# Designing an antibody Fv against the ribose operon repressor

The target was the ribose operon repressor from Bacillota, possibly a single domain of it.

Target sequence: MTGDAGYSIINHIISEGRVPSTIFCINDPIAMGAMQALLDAGIKVPEDVSIIGFNDVEACNFTRPTLSTVYAPSFEMGEIGASVLHHMITGDDIHYPRRIQLPCQLKIRNSCK

Starting Fv: VH: QVQLTESGPGLVAPSQSLSITCTVSGFSLTSHSVHWVRQPPGKGLEWLVVIYSDGSKSYNSALKSRLSISKDNSKSQVFLKMNSLQTDDTAMYYCARDSNFDYWGQGTTLTVSS VL: DIELTQSPATLSVTPGDSVSLSCRASQSVRGLLHWYQQKSHESPRLLIKYAKKLESGIPSRFSGSGSGTDFTLSINSVETEDFGMYFCQQNPIIGYTFGGGTKLEIK

Predicted structure:
């Protein structure tokens, strides 16, 4: 489980006294595991350590503290990618590069300050 | 059972070098850090040096030029060397586990005297 | 380096009294501060980690409080076994340092 990996890694960092002031995790499940390790050790979030996840999964609203994260529109990216690939395969598109930008959003909650 | 045990020469002349060993059991040196801390008679505690699980090290800046630390993970031993000993290096020398010093050895006394 | 100043240097009490020991840091250590007890002729023993978390096996009459620069170790109803030295220690951003200690002795 990715949450278990976050928990284990942060416990090791805590035991060696190398706790940073801010932790940015590659996804929300890892960030939740990391946050739990900090809380179990008696380290306060966000007062002592800020933590931020990635993807804005539903569970971010239900942790305590609630998890700050970055929303990425992964479903929309998949839809656009499939559409572009379909057009390239069928020859409906012309041969010029496209750059499609989708917004990511920082969702500030209670796990960082 | 987690244990740390220090061993050293006891008495050393000024200007010589100290070598002391911390032998650990109940945990792996590849998973935990080990620190050296000293206490002069009747005085407080002074942190000296750490060797981390990955082999990286950090030193008390005032003593860095005289200290070295190494370990043998397979023998569960941590080695402290201190050069250019003076009488004010007389102290109890402890090894301790991890950054919160959750386990301490019993200490070994070093006396630096002519 | 961060300096830790402990006060008072000596605290004389009667068993049953409640006491508070102070540790003040020269700059913020956040909550990364630990408390140790050392009895005569013994190695230090961890009491409180991360300012407030009681170490396993330590009696509940001990408690820690504070954050940033001001920290307190409290002993509710001192027992005869509690007499000895108490040290605070900061867990690092910048080196490892101990306070000078507070001696808790019988009045």
């Amino acid at each position: 489980m990715t949450g278990d990996a976050g928990y284990s890694i942060i416990n090791h960092i805590i035991s060696e006294g190398r706790v940073p002031s801010t932790i940015f995790c590659i996804n929300d499940p890892i960030a939740m595991g990391a946050m739990q390790a900090l809380l179990d050790a008696g380290i306060k979030v966000p007062e002592d350590v800020s933590i931020i996840g990635f993807n804005d999964v539903e569970a971010c609203n239900f942790t305590r503290p609630t998890l700050s994260t970055v929303y990425a529109p992964s479903f929309e990216m998949g839809e656009i990618g499939a559409s572009v690939l379909h057009h390239m395969i069928t020859g409906d598109d012309i041969h010029y590069p496209r750059r499609i930008q989708l917004p990511c959003q920082l969702k500030i909650r209670n796990s960082c300050k | 059972q987690v244990q740390l045990t220090e061993s050293g020469p006891g008495l050393v002349a000024p200007s010589q070098s100290l070598s002391i060993t911390c032998t650990v059991s109940g945990f792996s040196l590849t998973s935990h850090s080990v620190h050296w801390v000293r206490q002069p008679p009747g005085k407080g505690l002074e942190w000296l040096v750490v060797i981390y699980s990955d082999g990286s090290k950090s030193y008390n800046s005032a003593l860095k030029s005289r200290l070295s630390i190494s370990k043998d993970n397979s023998k569960s031993q941590v080695f402290l060397k201190m050069n250019s000993l003076q009488t004010d290096d007389t102290a109890m020398y402890y090894c301790a586990r991890d950054s919160n010093f959750d386990y301490w050895g019993q200490g070994t006394t070093l006396t630096v005297s002519s | 380096d961060i300096e830790l100043t402990q006060s008072p240097a000596t605290l004389s009490v009667t068993p049953g009294d409640s006491v508070s020991l102070s540790c003040r840091a020269s700059q913020s250590v956040r909550g990364l501060l630990h408390w140790y007890q050392q009895k005569s002729h013994e190695s230090p023993r961890l009491l409180i980690k991360y300012a407030k978390k009681l170490e396993s096996g330590i009696p509940s009459r001990f408690s820690g409080s504070g954050s940033g620069t001001d920290f307190t170790l409290s002993i509710n109803s001192v027992e005869t076994e509690d007499f000895g030295m108490y040290f605070c220690q900061q867990n690092p951003i910048i080196g490892y340092t101990f306070g000078g200690g507070t001696k808790l002795e019988i009045k």

The site comprised two stretches of the target, each running from a helix into a loop. One, from H12 to S21, offered exposed backbone and the charged side chains of E16 and R18, and mainly faced VH. The other, from D40 to D48, presented nonpolar A41 and I43 among charged residues and faced VL.

Binder residues carry a VH or VL label here, and unlabelled residues belong to the target. Numbering is sequential along each chain and follows no antibody scheme. All structures and outcomes were computed, and none was measured in an experiment.

## CDR-L2 and CDR-H3 at the helix ends

Trial 1 combined VL Y50M with VL K53Y, and computed binding went down sharply. In the starting design, the ring of VL Y50 lay against I14, A41 and I43, with its hydroxyl hydrogen bonded to the I14 backbone, while VL K53 bonded to the D40 backbone. Methionine has neither ring nor hydroxyl, and tyrosine lacks lysine's flexible, charged tip. Either loss could have mattered, but the variant could not be placed reliably on the target. The starting design remained the parent sequence, the best design so far and the basis for the next trial.

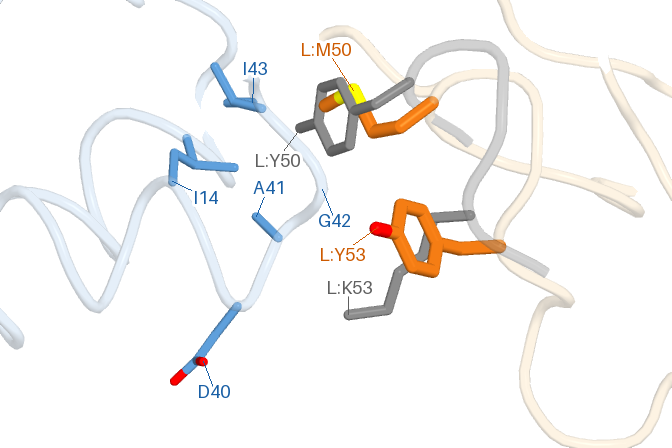
VL Y50M and VL K53Y near I14, D40, A41, G42 and I43, with old side chains gray, new ones orange and target residues blue. The close-ups each come from a single predicted structure, whose polar contacts are dashed; a bond that most other predictions lack is treated as absent in the text.

In trial 2, VH S99G and VL G31S made predicted binding stronger. Glycine at VH 99 gave up serine's side-chain hydrogen bonds to the backbone of I14, S15 and G17, but kept a main-chain bond to S15 and added one to E16. VL S31 retained the backbone bond to D48 and brought a hydroxyl that reached both K44 and D48. A closer fit of CDR-H3 or the new polar contacts may explain the gain. Both changes entered the parent sequence.

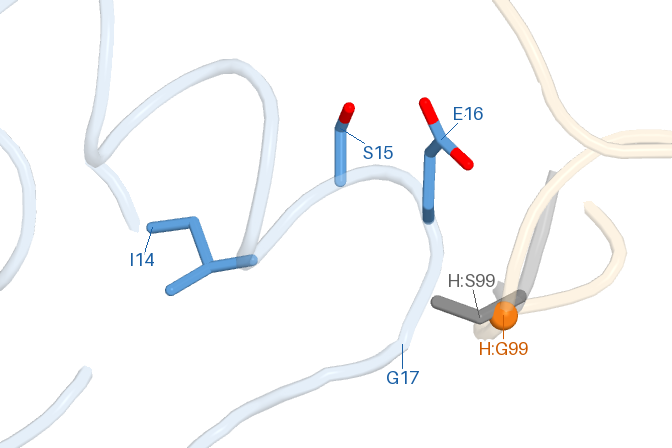
VH S99G beside target I14, S15, E16 and G17.

Trial 3 paired VH S33G with VH G99D, and predicted binding was greatly reduced. VH S33 had rested against E16 and bonded to its backbone, while VH G99 met the main chain of S15 and E16. No dependable structure emerged, though an aspartate so near E16 would plausibly be repelled. Neither change was kept.

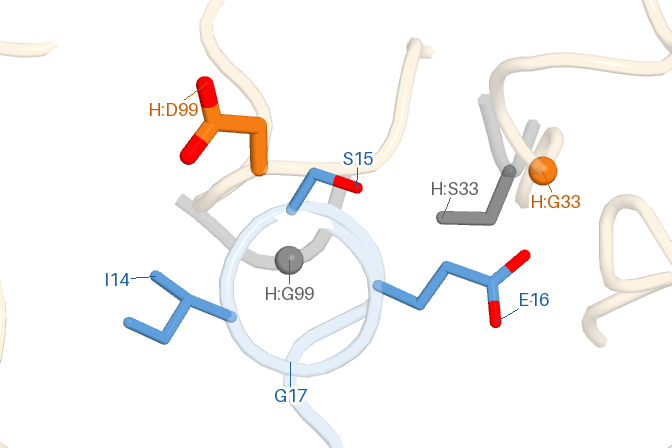
VH G99D and VH S33G with target I14, S15, E16 and G17.

With VH D98R and VL Y50W in trial 4, computed binding fell steeply, and the parent sequence stood. VH D98 had sat against S15 and E16, and VL Y50 against A41 and I43. Both replacements are larger, so crowding was a possible cause, but their positions were too uncertain to tell.

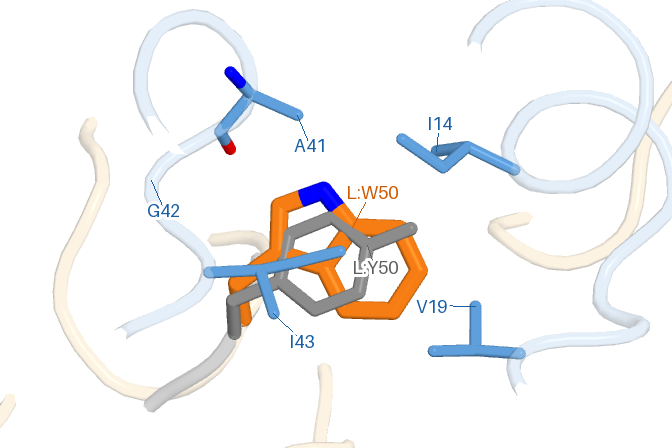
VL Y50W with target I14, V19, A41, G42 and I43.

## CDR-H2 around E16 and R18

Trial 5 introduced VH S56D and VH N100P, and predicted binding improved. VH D56 only grazed R18, to which serine had hydrogen bonded, and VH P100 lost asparagine's marginal contact with S15. Nearby, a main-chain bond from VH G99 moved from E16 to G17. These contacts did not readily explain the gain. Aspartate may have attracted R18 from a distance, or proline may have stiffened CDR-H3 in a useful shape. Both were carried forward.

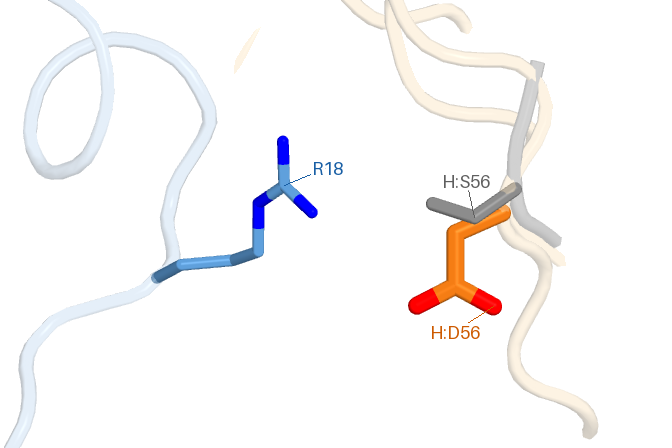
VH S56D beside target R18.

Trial 6 brought together VH Y52S, VH S53Y, VH D98E and VL L32T; predicted binding was much weaker. In the parent sequence, VH Y52 lay across E16 and R18, VH S53 hydrogen bonded to H12 and E16, VH D98 touched S15 and E16, and VL L32 covered V19. Exchanging the large and small residues of CDR-H2 may have spoiled their fit around E16, although no reliable complex was available to show this. The set was dropped.

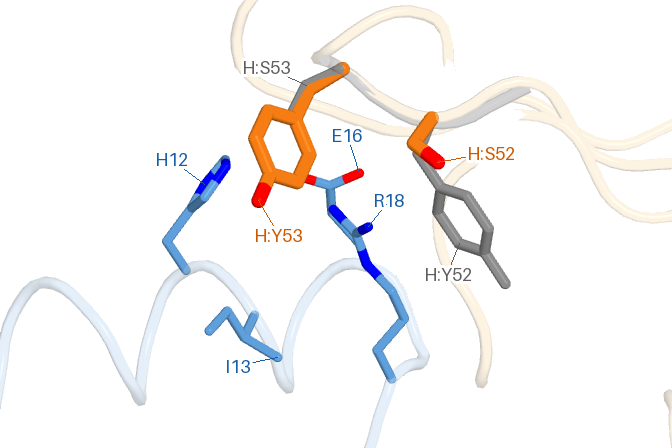
VH S53Y and VH Y52S, overlaid on the parent sequence's pose, with target H12, I13, E16 and R18.

In trial 7, VH S33D, VH D54E, VL K52L and VL Y96A sent computed binding far down. The variant had no convincing placement and was discarded. Removing VL K52 should have eased repulsion from K44, but the other changes put an acid beside E16, lengthened the side chain that formed a salt bridge with R18, and removed the hydroxyl through which VL Y96 bonded to the G17 backbone. Any of these could have outweighed that relief.

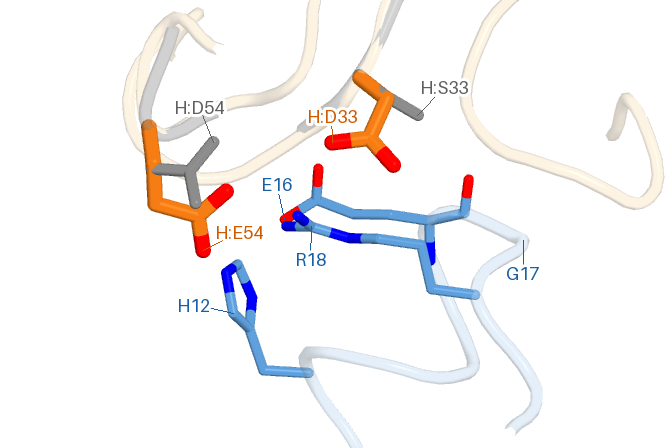
VH S33D and VH D54E, overlaid on the parent sequence's pose, with target H12, E16, G17 and R18.

## CDR-H1, CDR-L1 and the CDR3 loops along H12 to S21

Trial 8 tested VH S31T and VL I93V, which left predicted binding essentially unchanged. VH T31 gained a backbone hydrogen bond to H12, while VL V93, like isoleucine, merely brushed the loop around V19. These conservative changes at the rim seemed tolerable but were not adopted.

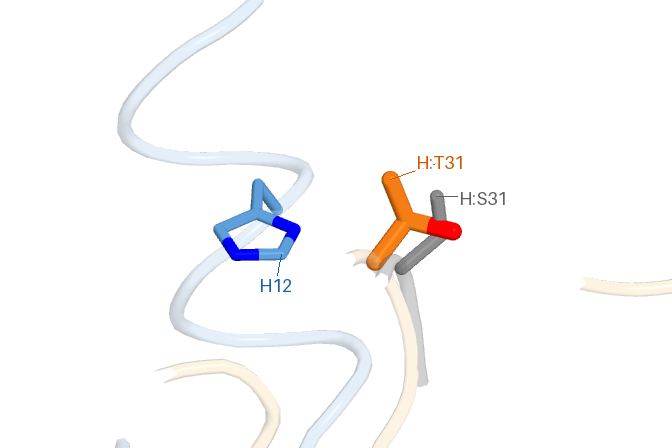
VH S31T beside target H12.

After VH G99M and VL L32Y in trial 9, computed binding stayed about level. VH M99 kept the main-chain bond to S15 and leaned on G17 instead of bonding to it, so there appeared to be room for a long, uncharged side chain. VL Y32 contacted D48 where leucine had contacted V19, and the bonds from VH S33 and VL Y96 to the target backbone disappeared. Gains and losses may have cancelled. The parent sequence was retained.

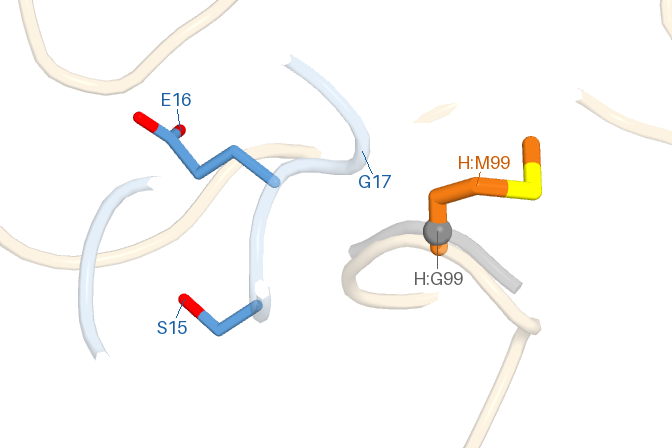
VH G99M with target S15, E16 and G17.

Trial 10 combined VH S33T, VH G99S, VL S31T and VL N91Q, and predicted binding was reduced. VL T31 preserved the bonds to D48, but VH T33 no longer bonded to the E16 backbone, and VH 99, VL 91 and VL Y96 all lost their hydrogen bonds to G17. Slightly larger side chains may have disturbed this closely spaced polar network. None was kept.

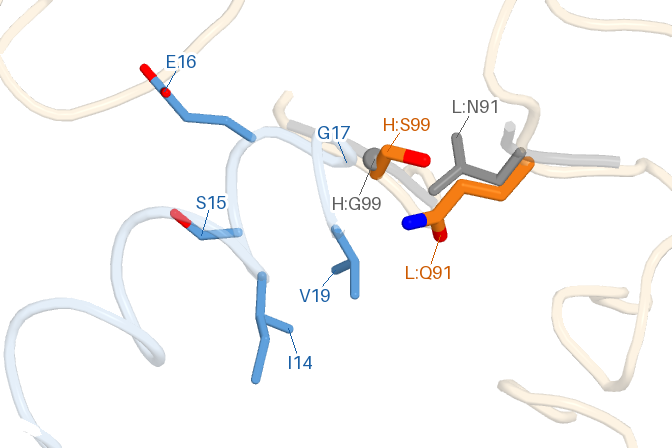
VH G99S and VL N91Q with target I14, S15, E16, G17 and V19.

VH H32N and VL L32Y, in trial 11, gave weaker predicted binding and were set aside. VH 32 made only glancing contact with E16 before and after. Tyrosine at VL 32 again traded V19 for D48, and again VH S33 lost its bond to E16 while the acid of VH D98 sat close to that glutamate. The repetition cast suspicion on the tyrosine without isolating it.

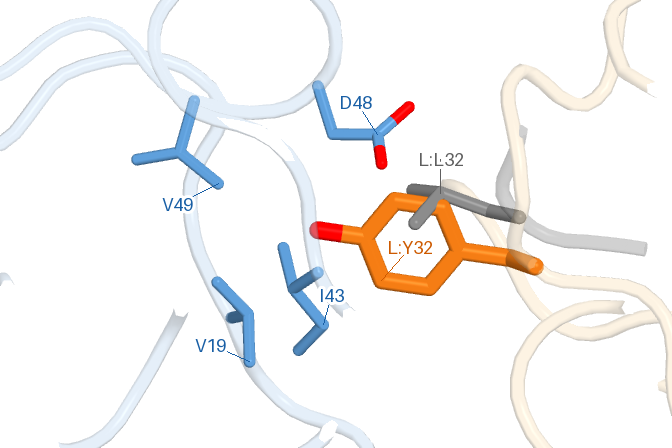
VL L32Y with target V19, I43, D48 and V49.

## The central loops and their VL flank

Trial 12 made the changes VH D98K, VL Y50K, VL K53H and VL Y96L, and computed binding dropped a long way. The ring of VL Y50 had covered A41, G42 and I43, an uncharged patch that probably suited lysine poorly. The side chains bonding to the D40 and G17 backbones were also replaced, as was the aspartate beside S15. The new contacts could not be established, and the parent sequence stayed.

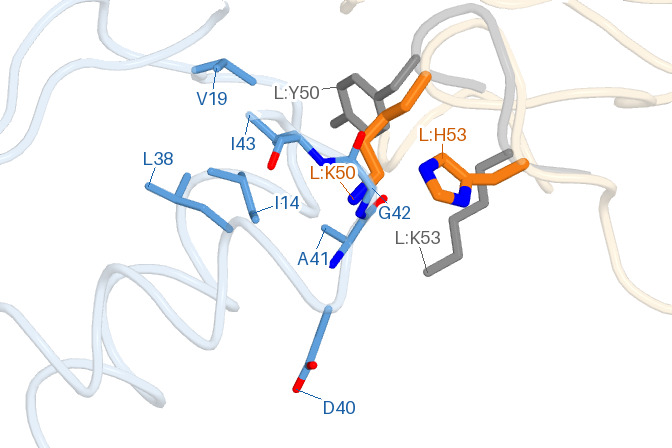
VL Y50K and VL K53H, overlaid on the parent sequence's pose, with target I14, V19, L38, D40, A41, G42 and I43.

With VH S33P, VH Y52P, VH G99S and VL Y96D in trial 13, predicted binding was roughly unchanged. VH P33 settled against S15 and E16, but VH P52 scarcely reached E16, VH S99 and VL D96 made no bond to G17, and VH D54 lost its salt bridge. New bonds from VL R30 to the V19 and P20 backbone may have compensated, though the contacts did not fully explain such tolerance. The changes were not retained.

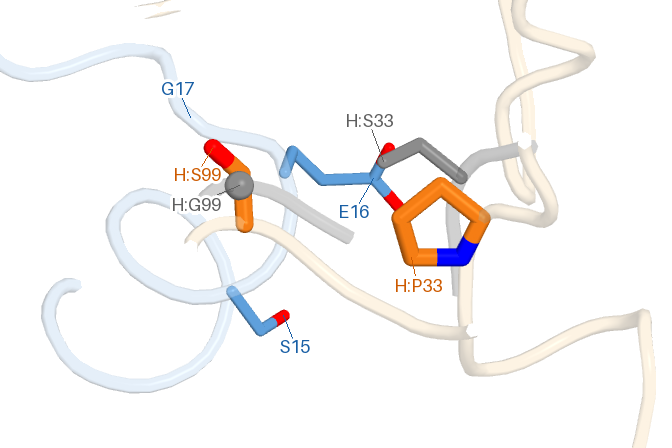
VH G99S and VH S33P with target S15, E16 and G17.

Trial 14 tried VL R30K and VL I94L, and computed binding held steady. Lysine reproduced arginine's contact with D48 and its bond to that residue's backbone, suggesting that either long, positive side chain suited this acidic spot. VL 94 had no lasting target contact in either form. The parent sequence was left as it was.

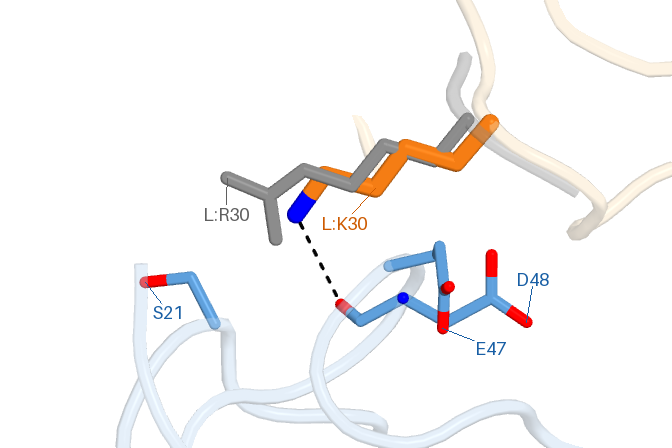
VL R30K with target S21, E47 and D48.

In trial 15, VH S33A, VH D98L, VH G99M and VL R30K were combined, and computed binding went up. VH A33 stayed against E16 and bonded to it through its own backbone. VH L98 touched S15 but no longer E16, VH M99 bonded to S15 and rested on G17, and VL K30 held D48 as arginine had. VL Y96 lost its bond to G17. Removing the negative charge of VH D98 near E16 was a plausible source of the gain, but no variant tested it alone. All four changes joined the parent sequence.

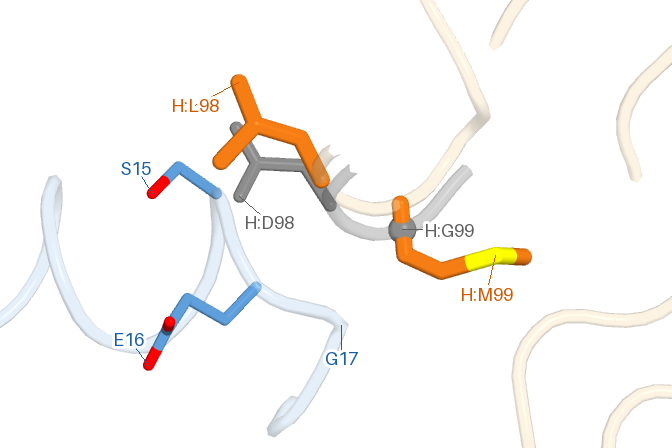
VH G99M and VH D98L with target S15, E16 and G17.

## The surroundings of E16 and D48

Trial 16 paired VH H32N with VL I93A; predicted binding was about the same, and neither was adopted. VH N32 skimmed E16 as histidine had, and VL 93 still made no consistent contact. This tolerance of VH H32N, albeit in a different background, added to the case against VL L32Y in trial 11.

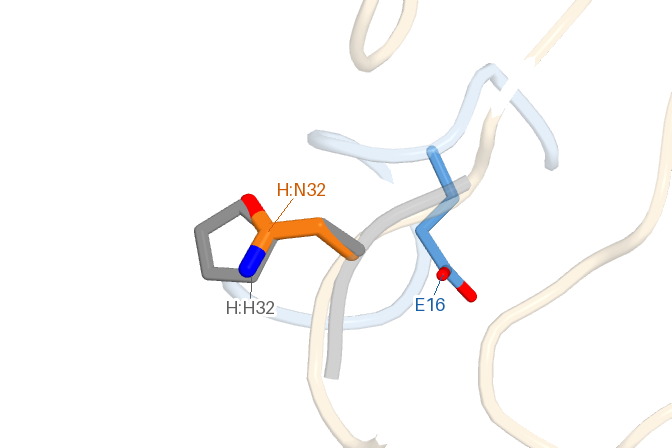
VH H32N beside target E16.

VH Y52F and VL S31K followed in trial 17 and greatly reduced predicted binding. Phenylalanine preserved the ring that had lain on E16 and R18, removing only its hydroxyl. Lysine replaced a small serine bonded to K44 and D48, and may have crowded the site or repelled K44. Without a trustworthy structure the cause remained open, and both changes were rejected.

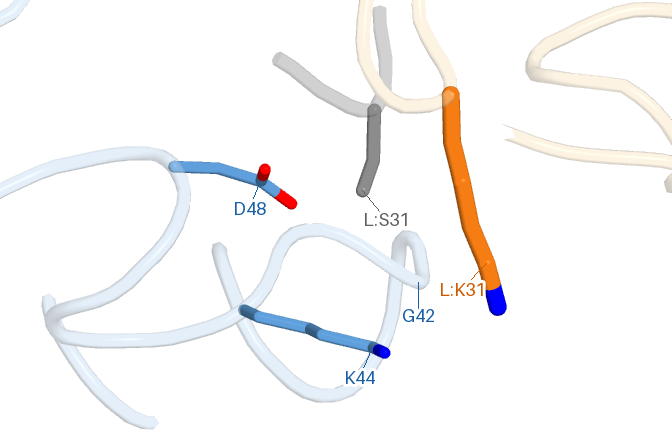
VL S31K with target G42, K44 and D48.

Trial 18 tested VH Y52L with VL Y96F, and predicted binding was far weaker. VH L52 still touched E16 but no longer R18, and VL F96 lost tyrosine's faint contacts with E16 and G17. The bond from VH A33 to E16 also vanished, along with contacts from VL L32 to D48 and VL K53 to A41. Losing a flat ring against arginine may have contributed, although trial 13 had tolerated that loss alongside different changes. The parent sequence was kept.

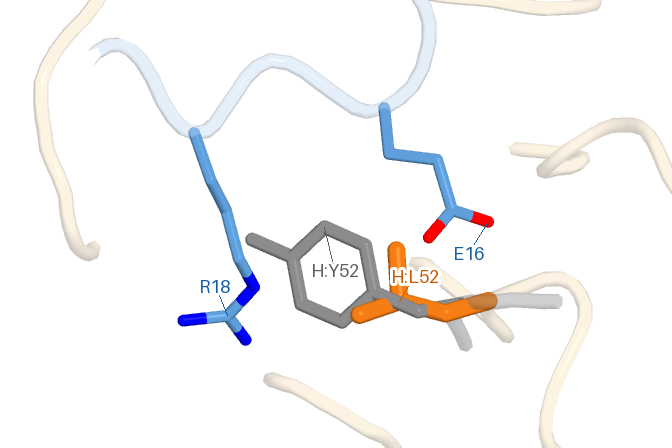
VH Y52L with target E16 and R18.

## The interface as a whole

The best design came from trial 15, with predicted binding far stronger than at the start and a modelled interface of moderate confidence. It carried VH S33A, VH S56D, VH D98L, VH S99M (by way of glycine), VH N100P, VL R30K and VL G31S.

Final Fv: VH: QVQLTESGPGLVAPSQSLSITCTVSGFSLTSHAVHWVRQPPGKGLEWLVVIYSDGDKSYNSALKSRLSISKDNSKSQVFLKMNSLQTDDTAMYYCARLMPFDYWGQGTTLTVSS VL: DIELTQSPATLSVTPGDSVSLSCRASQSVKSLLHWYQQKSHESPRLLIKYAKKLESGIPSRFSGSGSGTDFTLSINSVETEDFGMYFCQQNPIIGYTFGGGTKLEIK

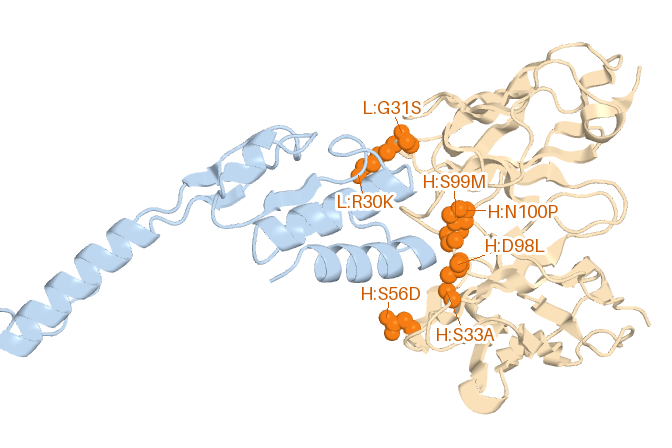
The final complex, with the target pale blue, the binder pale orange and side chains that differ from the start shown as orange spheres.

Along H12 to R18, the predictions favored close contact with the target backbone and acids directed toward R18. In the final model, VH D54 and VH D56 both formed salt bridges with R18, the ring of VH Y52 spanned E16 and R18, and small VH A33 and VH S53 held E16. Uncharged VH L98 and VH M99 lay at the helix end next to VH P100, while the short amide of VL N91 bonded to G17.

Along D40 to D48, they favored tyrosine at VL 50 over the nonpolar patch, positive side chains at VL 30 and VL 53, a small hydroxyl at VL 31 between K44 and D48, and leucine at VL 32 reaching across to V19.

Predicted binding was much weaker in variants with acids at VH 33 or VH 99, positive charges at VH 98 or VL 31, or any tested replacement of VL Y50, and in most that replaced VH Y52. Because changes always came in groups, these are best treated as risks to avoid, with no single residue proven responsible.